# Antibody Fv mutants against a mycobacterial anti-sigma factor antagonist

A helical asparagine, able both to donate and to accept hydrogen bonds, lay in the site that this antibody Fv covered on the target, an anti-sigma factor antagonist from Mycobacteriaceae. Nonpolar side chains and several acidic residues lay nearby. All structures and binding effects described here were computed, and none was measured.

Target sequence: MDGQLCTENWVGRVAVVAASGDLDMLTAPQLRDAVQAALAKDPTGLIVDLTSVEFLGSAGMQVLMETHNQTDGAQTRFAVVADGPATSRPLKITGIADLIDLFSSLDDALGNLTA

Starting Fv: VH: EVQLQESGPSLVKPSQTLSLTCSVTGDSSRRRSWSWIRKFPGNKLEYMGYITKKDKAFYHPSLKSRISITRDTSKNQYYLQLNSVTTEDTATYYCARLSGEYWGQGTSVTVSS VL: DIVLTQSPATLSVTPGDSVSLSCRASQSDGLVVHWYQQKSHESPRLLIKYSSRLNSGIPSRFSGSGSGTDFTLSINSVETEDFGMYFCQQMHMLLYTFGGGTKLEIK

Backbone model:
């Protein structure tokens, strides 16, 4: 019933993959699959929205790192939305926030990627 | 087409600083991250570190006290400095795009008296 | 820190043989690896991305598989141009490391 971890939405040519619940070793593959499905459609930008994520483990952070590396070699811009102790804090503490484009809201991320 | 070219000295004396330059052509984007990797005699590779589009550098822990990676975006150039070299730093040095799809040709550096 | 152990260190084969090269991580489920080929006097060449995705322009006789801590590069019917060094590389968080390599040589 609440088994759908990720949803895909579009704002123009920017794909938005929103995740929810826990991102750990068991569930991170669903995020990876959703990101890959979105990238296969050749967006100009990809946003991973973690607003509804309650736990961001190392496996989830690894998916974000992989996505950054993939988009860094391509034309697609990549951003992450995270605002809260479960998501943005782990990204800042680990130093991943120094690598990726991190925004506190979807509107800010969209504004950056569509400018 | 993206092309990378390493340049710098081929011979460096122990205790000196090794300085290498990576020149990039054919890159139509400024939002790239770039790496330095080296290959030792005996065919072992070491990922030395990389610099991000945010000008933040990340280094292999074993090198952190003596490595610096910087860039000059106006010249589309990326730099490696490795301080206090020893003969164990003798290697072929490569620059590469972080994604791993584009590499320079490599430059051989010998550290010897 | 994650250590990547590649085996065997050297693999001697005849052209036409099919082979598998092993990369084992010391820990960390959820890890993915890249595979590179390096021939003498050449730069590394990316073969496989994210454990199983064939890089553009790489012959289909190359394939990658594995998950968890065990990863495999397979070459179906080795050709003479395939001899050289093979490296796996992990990207765990902000630390990137290579395995020790496997030398593929003619028997």
């Amino acid at each position: 019933m609440d088994g759908q971890l990720c949803t895909e939405n579009w704002v123009g040519r920017v794909a938005v993959v929103a995740a929810s619940g826990d991102l750990d070793m068991l569930t991170a593959p669903q995020l990876r699959d959703a990101v890959q499905a979105a990238l296969a459609k050749d967006p100009t930008g990809l946003i991973v929205d973690l607003t509804s994520v309650e736990f961001l483990g190392s496996a989830g952070m690894q998916v974000l790192m992989e996505t950054h590396n993939q988009t860094d070699g391509a034309q697609t811009r990549f951003a992450v939305v995270a605002d809260g102790p479960a998501t943005s804090r782990p990204l800042k503490i680990t130093g991943i926030a120094d690598l990726i484009d991190l925004f506190s809201s979807l509107d800010d991320a969209l504004g950056n990627l569509t400018a | 087409e993206v092309q990378l070219q390493e340049s710098g000295p081929s011979l460096v004396k122990p205790s000196q600083t090794l300085s290498l330059t990576c020149s990039v052509t054919g890159d139509s984007s400024r939002r790239r991250s770039w790496s330095w990797i080296r290959k030792f005699p005996g065919n072992k590779l070491e990922y030395m570190g990389y610099i991000t589009k945010k000008d933040k550098a990340f280094y292999h822990p074993s090198l952190k006290s003596r490595i610096s990676i910087t860039r000059d975006t106006s010249k589309n150039q990326y730099y490696l400095q490795l301080n206090s070299v020893t003969t164990e730093d003798t290697a072929t040095y490569y620059c590469a795009r972080l994604s791993g799809e584009y590499w320079g040709q490599g430059t051989s550096v010998t550290v010897s008296s | 820190d994650i250590v990547l152990t590649q085996s065997p260190a050297t693999l001697s084969v005849t052209p036409g043989d099919s082979v598998s090269l092993s990369c084992r991580a010391s820990q960390s489920d959820g890890l993915v690896v890249h595979w590179y080929q390096q021939k003498s006097h050449e730069s590394p060449r990316l073969l496989i991305k994210y454990s199983s995705r064939l890089n553009s322009g790489i012959p289909s006789r190359f394939s990658g598989s594995g998950s968890g801590t065990d990863f495999t590069l397979s070459i179906n019917s080795v050709e003479t141009e395939d001899f050289g060094m093979y490296f796996c590389q992990q990207m765990h968080m902000l630390l990137y490391t290579f395995g020790g390599g496997t030398k593929l040589e003619i028997k």

Residues are numbered sequentially along each chain, without an antibody numbering scheme. Each mutant was built on the baseline, the best design up to that point, and compared with it.

Mutant 1. Heavy-chain F58K yielded a looser predicted binder. Phe58, in CDR-H2, had only grazed target Gly95 and Asp98, and with lysine the complex could not be modelled reliably. A ring may suit this spot better than a flexible, charged side chain, though such light contacts explained little. The baseline stayed.

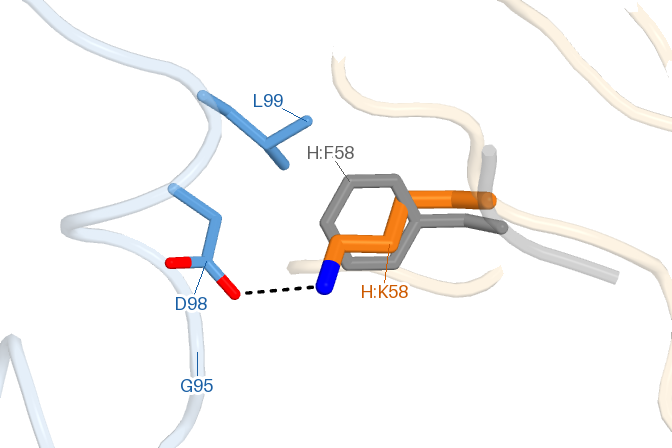
Heavy-chain F58K near target Gly95, Asp98 and Leu99, with the old side chain in gray, the new one in orange and target residues in blue. Throughout, dashed lines are the polar contacts of just the one model drawn; a bond that most other predictions lack is treated as absent in the text.

Mutant 2. When the binder underwent heavy-chain K56A and light-chain V32N, its complex was predicted to form more readily. Ala56 in CDR-H2 packed on target Asp98 as the lysine had. In CDR-L1, Val32 had rested against target Glu66, whereas Asn32 only brushed Glu66 and the target's Arg32. Light-chain Met91 gained packing on target Met65, and light-chain Met93 lost it on Ile96. The contacts did not clearly account for the gain. Both swaps entered the baseline.

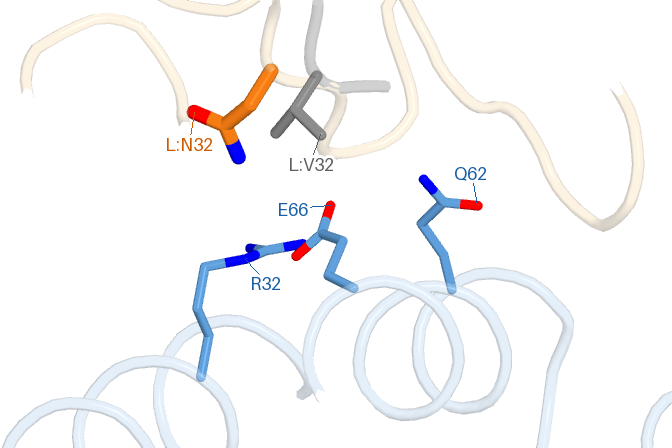
Light-chain V32N with target Arg32, Gln62 and Glu66.

Mutant 3. The interaction made by light-chain H92Y kept about the baseline's predicted strength. His92 in CDR-L3 had skimmed target Gln62, and tyrosine skimmed both Gln62 and Ser58. Neither ring packed firmly, which suggests that this side chain contributed little. The swap was not kept.

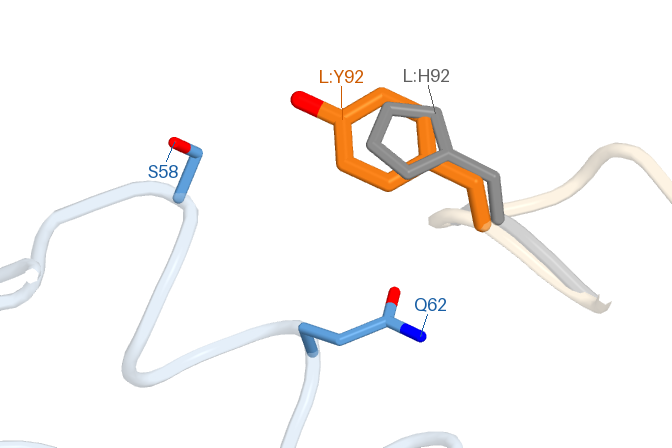
Light-chain H92Y with target Ser58 and Gln62.

Mutant 4. Heavy-chain R31W/S33H, both in CDR-H1, rendered the modelled binder about as sticky as before. Arg31 had sat near the like charge of target Arg77, and tryptophan made no stable contact. Ser33 had lain loosely by target His68, Asp72 and Leu99, while histidine hydrogen-bonded to His68 and packed on it and Leu99. Heavy-chain Lys54 gained a salt bridge to target Asp101. Light-chain Tyr50 traded its bonds to target Asn69 and the Glu66 backbone for one to the Asn69 backbone. Gains and losses may have cancelled, and the baseline stood.

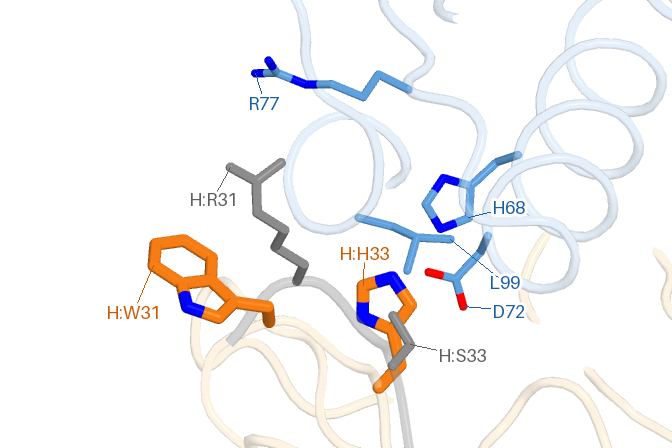
Heavy-chain R31W/S33H with target His68, Asp72, Arg77 and Leu99.

Mutant 5. For heavy-chain R32S, predicted binding improved. This CDR-H1 arginine had hydrogen-bonded to target Gln75 and the Asp72 backbone, and had packed on Gln75. Serine lay only lightly against Asp72 and Gly73, but the neighboring heavy-chain Arg31 gained hydrogen bonds to the backbone of target Gly73 and Ala74. A smaller side chain probably let the two loops settle together. This became the baseline.

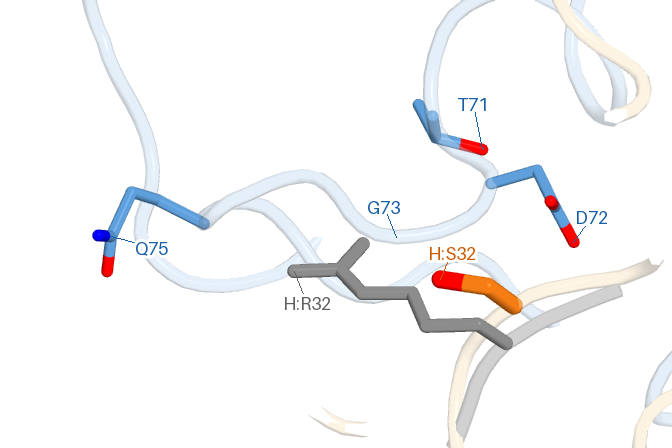
Heavy-chain R32S with target Thr71, Asp72, Gly73 and Gln75.

Mutant 6. With heavy-chain S99K and light-chain Y96V introduced, predicted affinity fell sharply. In CDR-H3, Ser99 had just reached target Asn69, whereas lysine packed on Asn69, Gln70 and Asp72 and bonded to the Asp72 backbone. In CDR-L3, valine lost the hydrogen bond that Tyr96 had made to Asn69 and held no lasting contact. Light-chain Asn32 also lost a bond it had by then formed to target Glu66, and heavy-chain Arg31 lost its bond to Ala74. Removing the tyrosine was the likelier cause, though it was not tested alone. Neither swap was kept.

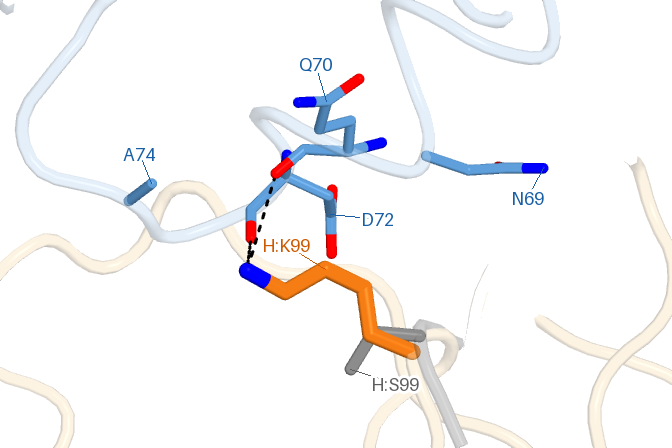
Heavy-chain S99K with target Asn69, Gln70, Asp72 and Ala74.

Mutant 7. Heavy-chain S33K with light-chain N32T yielded a far looser predicted binder. In this baseline Ser33 had hydrogen-bonded to target Asp72 through both backbone and side chain, and Asn32 had bonded to target Glu66. The mutant gave no trustworthy arrangement. Lysine may have fitted poorly despite its complementary charge, or threonine may have been too short to reach Glu66. Both were dropped.

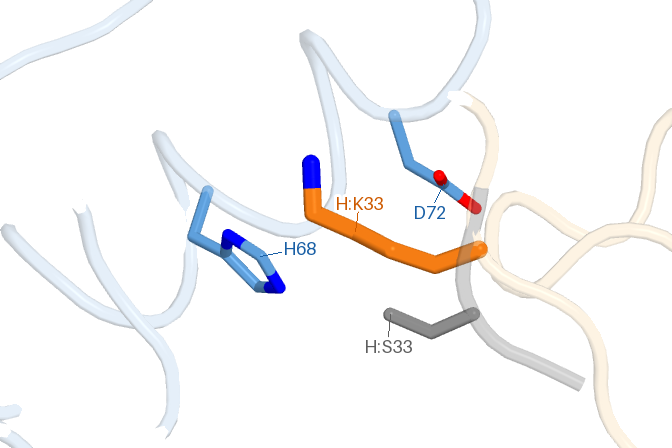
Heavy-chain S33K with target His68 and Asp72.

Mutant 8. Once the binder carried heavy-chain K53Y and light-chain M91S, the complex was expected to form far less readily. Lys53 in CDR-H2 had made a salt bridge to target Asp101. Met91 in CDR-L3 had packed on target Met65 and Asn69 and bonded to Gln62 through its backbone. No dependable model emerged. Serine could hardly have filled the methionine's space, and tyrosine lacked the charge, but their effects could not be separated. The baseline was unchanged.

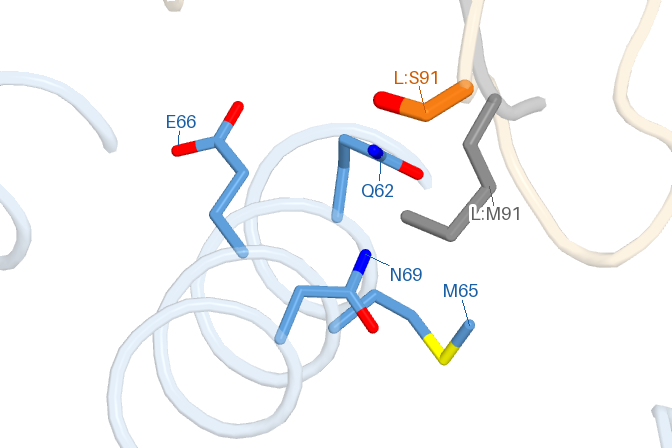
Light-chain M91S with target Gln62, Met65, Glu66 and Asn69.

Mutant 9. The interaction made by heavy-chain T52S with light-chain L94I gained predicted strength. Ser52 in CDR-H2 kept the threonine's packing on target Leu99 and added a hydrogen bond to the Asp98 backbone. In CDR-L3, Leu94 had covered target Met65, Gly95 and Ile96, while isoleucine covered Ile96 and Leu99. Heavy-chain Phe58 came to pack on Gly95, although heavy-chain Arg31 lost its bond to Ala74. The conservative pair seemed to refine the fit around this nonpolar patch, and both swaps were carried forward.

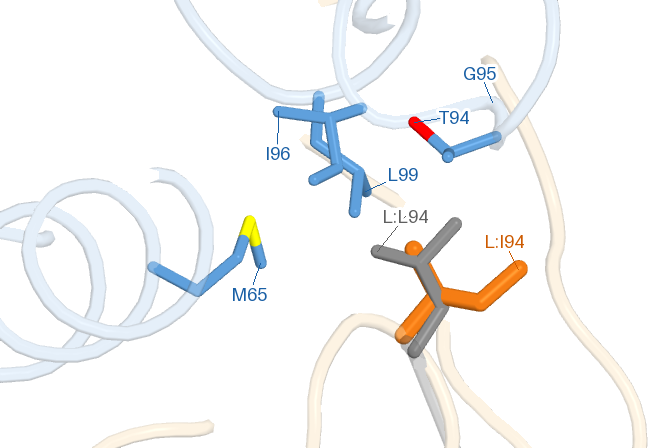
Light-chain L94I with target Met65, Thr94, Gly95, Ile96 and Leu99.

Mutant 10. Heavy-chain L98H with light-chain N32M rendered the binder much less sticky in the prediction. Leu98 in CDR-H3 had packed on target Asp72 and bonded to Asn69 through its backbone, whereas histidine made only a hydrogen bond to Asn69. Methionine gave up the asparagine's bond to target Glu66 and leaned on the target's Arg32. Hydrogen bonds from heavy-chain Ser52 and light-chain Gly30 and Tyr50 also vanished, the last of them to Asn69. The polar network had apparently been disturbed, and the baseline stayed.

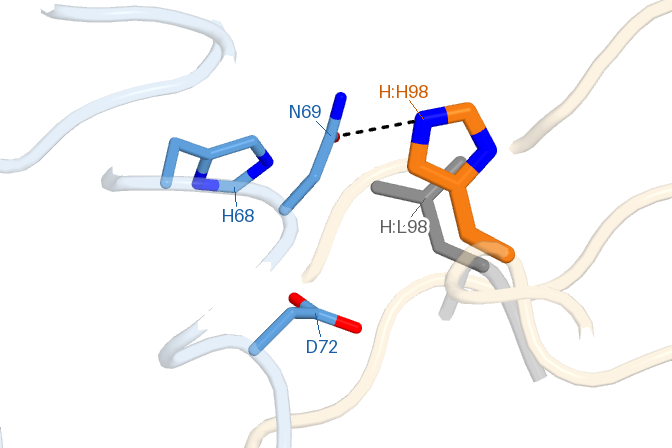
Heavy-chain L98H with target His68, Asn69 and Asp72.

Mutant 11. For heavy-chain L98F with light-chain I94D, predicted binding worsened greatly. Leu98 had engaged target Asn69 and Asp72, and Ile94 had packed on target Ile96 and Leu99. The mutant could not be placed with confidence. Burying aspartate against nonpolar side chains would be costly, and the phenyl ring may also have crowded the helix. Neither swap was retained.

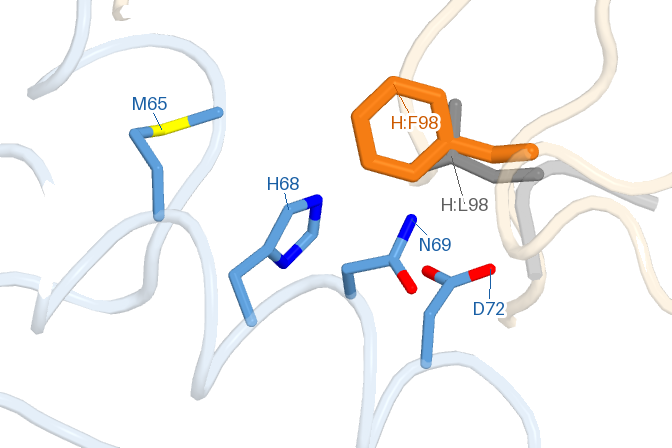
Heavy-chain L98F with target Met65, His68, Asn69 and Asp72.

Mutant 12. With heavy-chain A56F/S99V introduced, computed affinity fell. Phe56 packed on target Asp98 as alanine had, and Val99 packed on Asn69, which serine had only grazed. Heavy-chain Leu98 and light-chain Asp29 gained contacts, but light-chain Gly30, Asn32 and Tyr50 lost hydrogen bonds to target Arg32, Glu66 and Asn69, respectively. Added nonpolar bulk seemed a poor trade for those bonds. The baseline was kept.

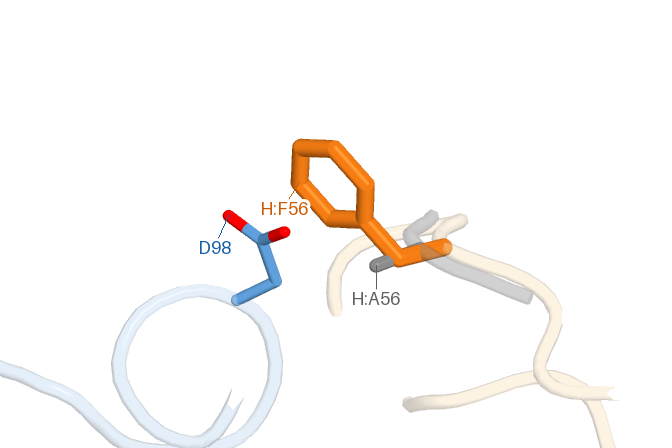
Heavy-chain A56F with target Asp98.

Mutant 13. Heavy-chain S99R with light-chain M93L yielded a tighter predicted binder. Arg99 reached well beyond the serine, packing on target Asn69 and Gln70 and bonding to the backbone of Gln70 and Asp72. Guanidinium suits the free carbonyls at such a helix end. In CDR-L3, Leu93 kept the methionine's packing on target Met61 and its backbone bond to Gln62, but exchanged packing on Thr94 and Ile96 for packing on Gln62. Heavy-chain Ser52 lost its bond to Asp98, and heavy-chain Lys53 its salt bridge. Arginine plausibly drove the gain, though neither swap was isolated. Both joined the baseline.

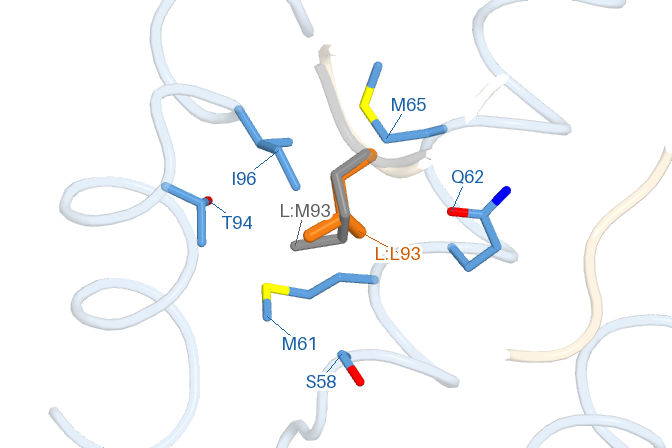
Light-chain M93L with target Ser58, Met61, Gln62, Met65, Thr94 and Ile96.

Mutant 14. When the binder underwent heavy-chain R31L/S33H, its modelled complex formed far less readily. Arg31 had bonded to the backbone of target Gly73 and Ala74 and packed on Arg77, whereas leucine merely brushed Asp72. His33 packed on target His68 but lacked the serine's bonds to Asp72. Heavy-chain Ser52 and Lys53 recovered their polar contacts, while heavy-chain Arg99 lost packing on Gln70, light-chain Tyr50 its bond to Asn69, and light-chain Ile94 its packing on Ile96. Swaps at these two positions had been tolerated in mutant 4, perhaps because they had not then anchored the loop. The baseline stood.

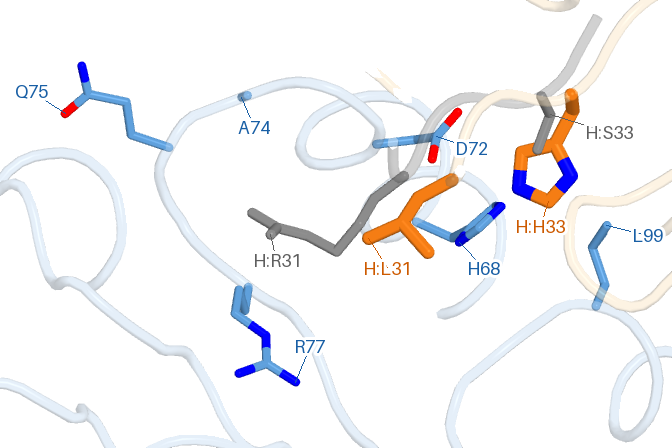
Heavy-chain R31L/S33H with target His68, Asp72, Ala74, Gln75, Arg77 and Leu99.

Mutant 15. The interaction made by heavy-chain L98H alone lost much of its predicted strength. In this baseline Leu98 had only light contact with target His68, Asn69 and Asp72. Histidine hydrogen-bonded to Asn69, but light-chain Tyr50 lost its own bond to that residue, as in mutant 10, and light-chain Ile94 left Ile96. The ring may have displaced a better-placed partner. The swap was discarded.

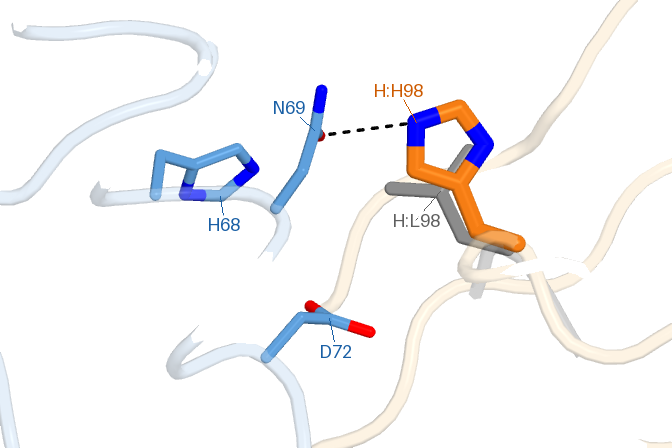
Heavy-chain L98H with target His68, Asn69 and Asp72.

The best design overall was mutant 13, carrying heavy-chain R32S/T52S/K56A/S99R and light-chain V32N/M93L/L94I. It was predicted to bind far better than the starting Fv, and its interface was modelled with confidence.

Final Fv: VH: EVQLQESGPSLVKPSQTLSLTCSVTGDSSRRSSWSWIRKFPGNKLEYMGYISKKDAAFYHPSLKSRISITRDTSKNQYYLQLNSVTTEDTATYYCARLRGEYWGQGTSVTVSS VL: DIVLTQSPATLSVTPGDSVSLSCRASQSDGLNVHWYQQKSHESPRLLIKYSSRLNSGIPSRFSGSGSGTDFTLSINSVETEDFGMYFCQQMHLILYTFGGGTKLEIK

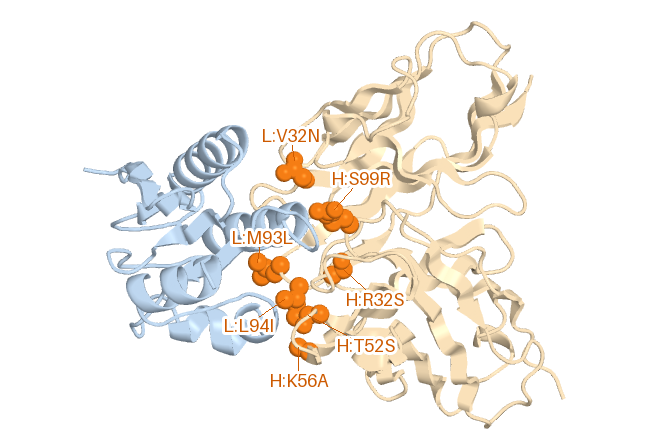
The whole final complex, with the target in pale blue, the binder in pale orange and side chains that differ from the start as orange spheres.

The predictions favored an interface built around target Asn69, with light-chain Tyr50 and Tyr96 hydrogen-bonding to it and light-chain Met91 and heavy-chain Arg99 packing against it. The target's Gln70 to Ala74 stretch suited hydrogen-bonding partners: heavy-chain Arg31, Ser33 and Arg99, helped by a small residue at heavy-chain 32. Target Glu66 paired with light-chain Asn32. The target's Met61, Gly95, Ile96 and Leu99 suited nonpolar side chains at light-chain 93 and 94 and heavy-chain 58, and small residues sufficed at heavy-chain 52 and 56. Several of these preferences rested on paired swaps.

The predictions argued most directly against histidine in place of leucine at heavy-chain 98 and lysine at heavy-chain 58. Less directly, they disfavored charge at light-chain 94, shrinking light-chain 91 or 96, and new contacts that cost the established hydrogen bonds to target Glu66, Asn69 or Asp72.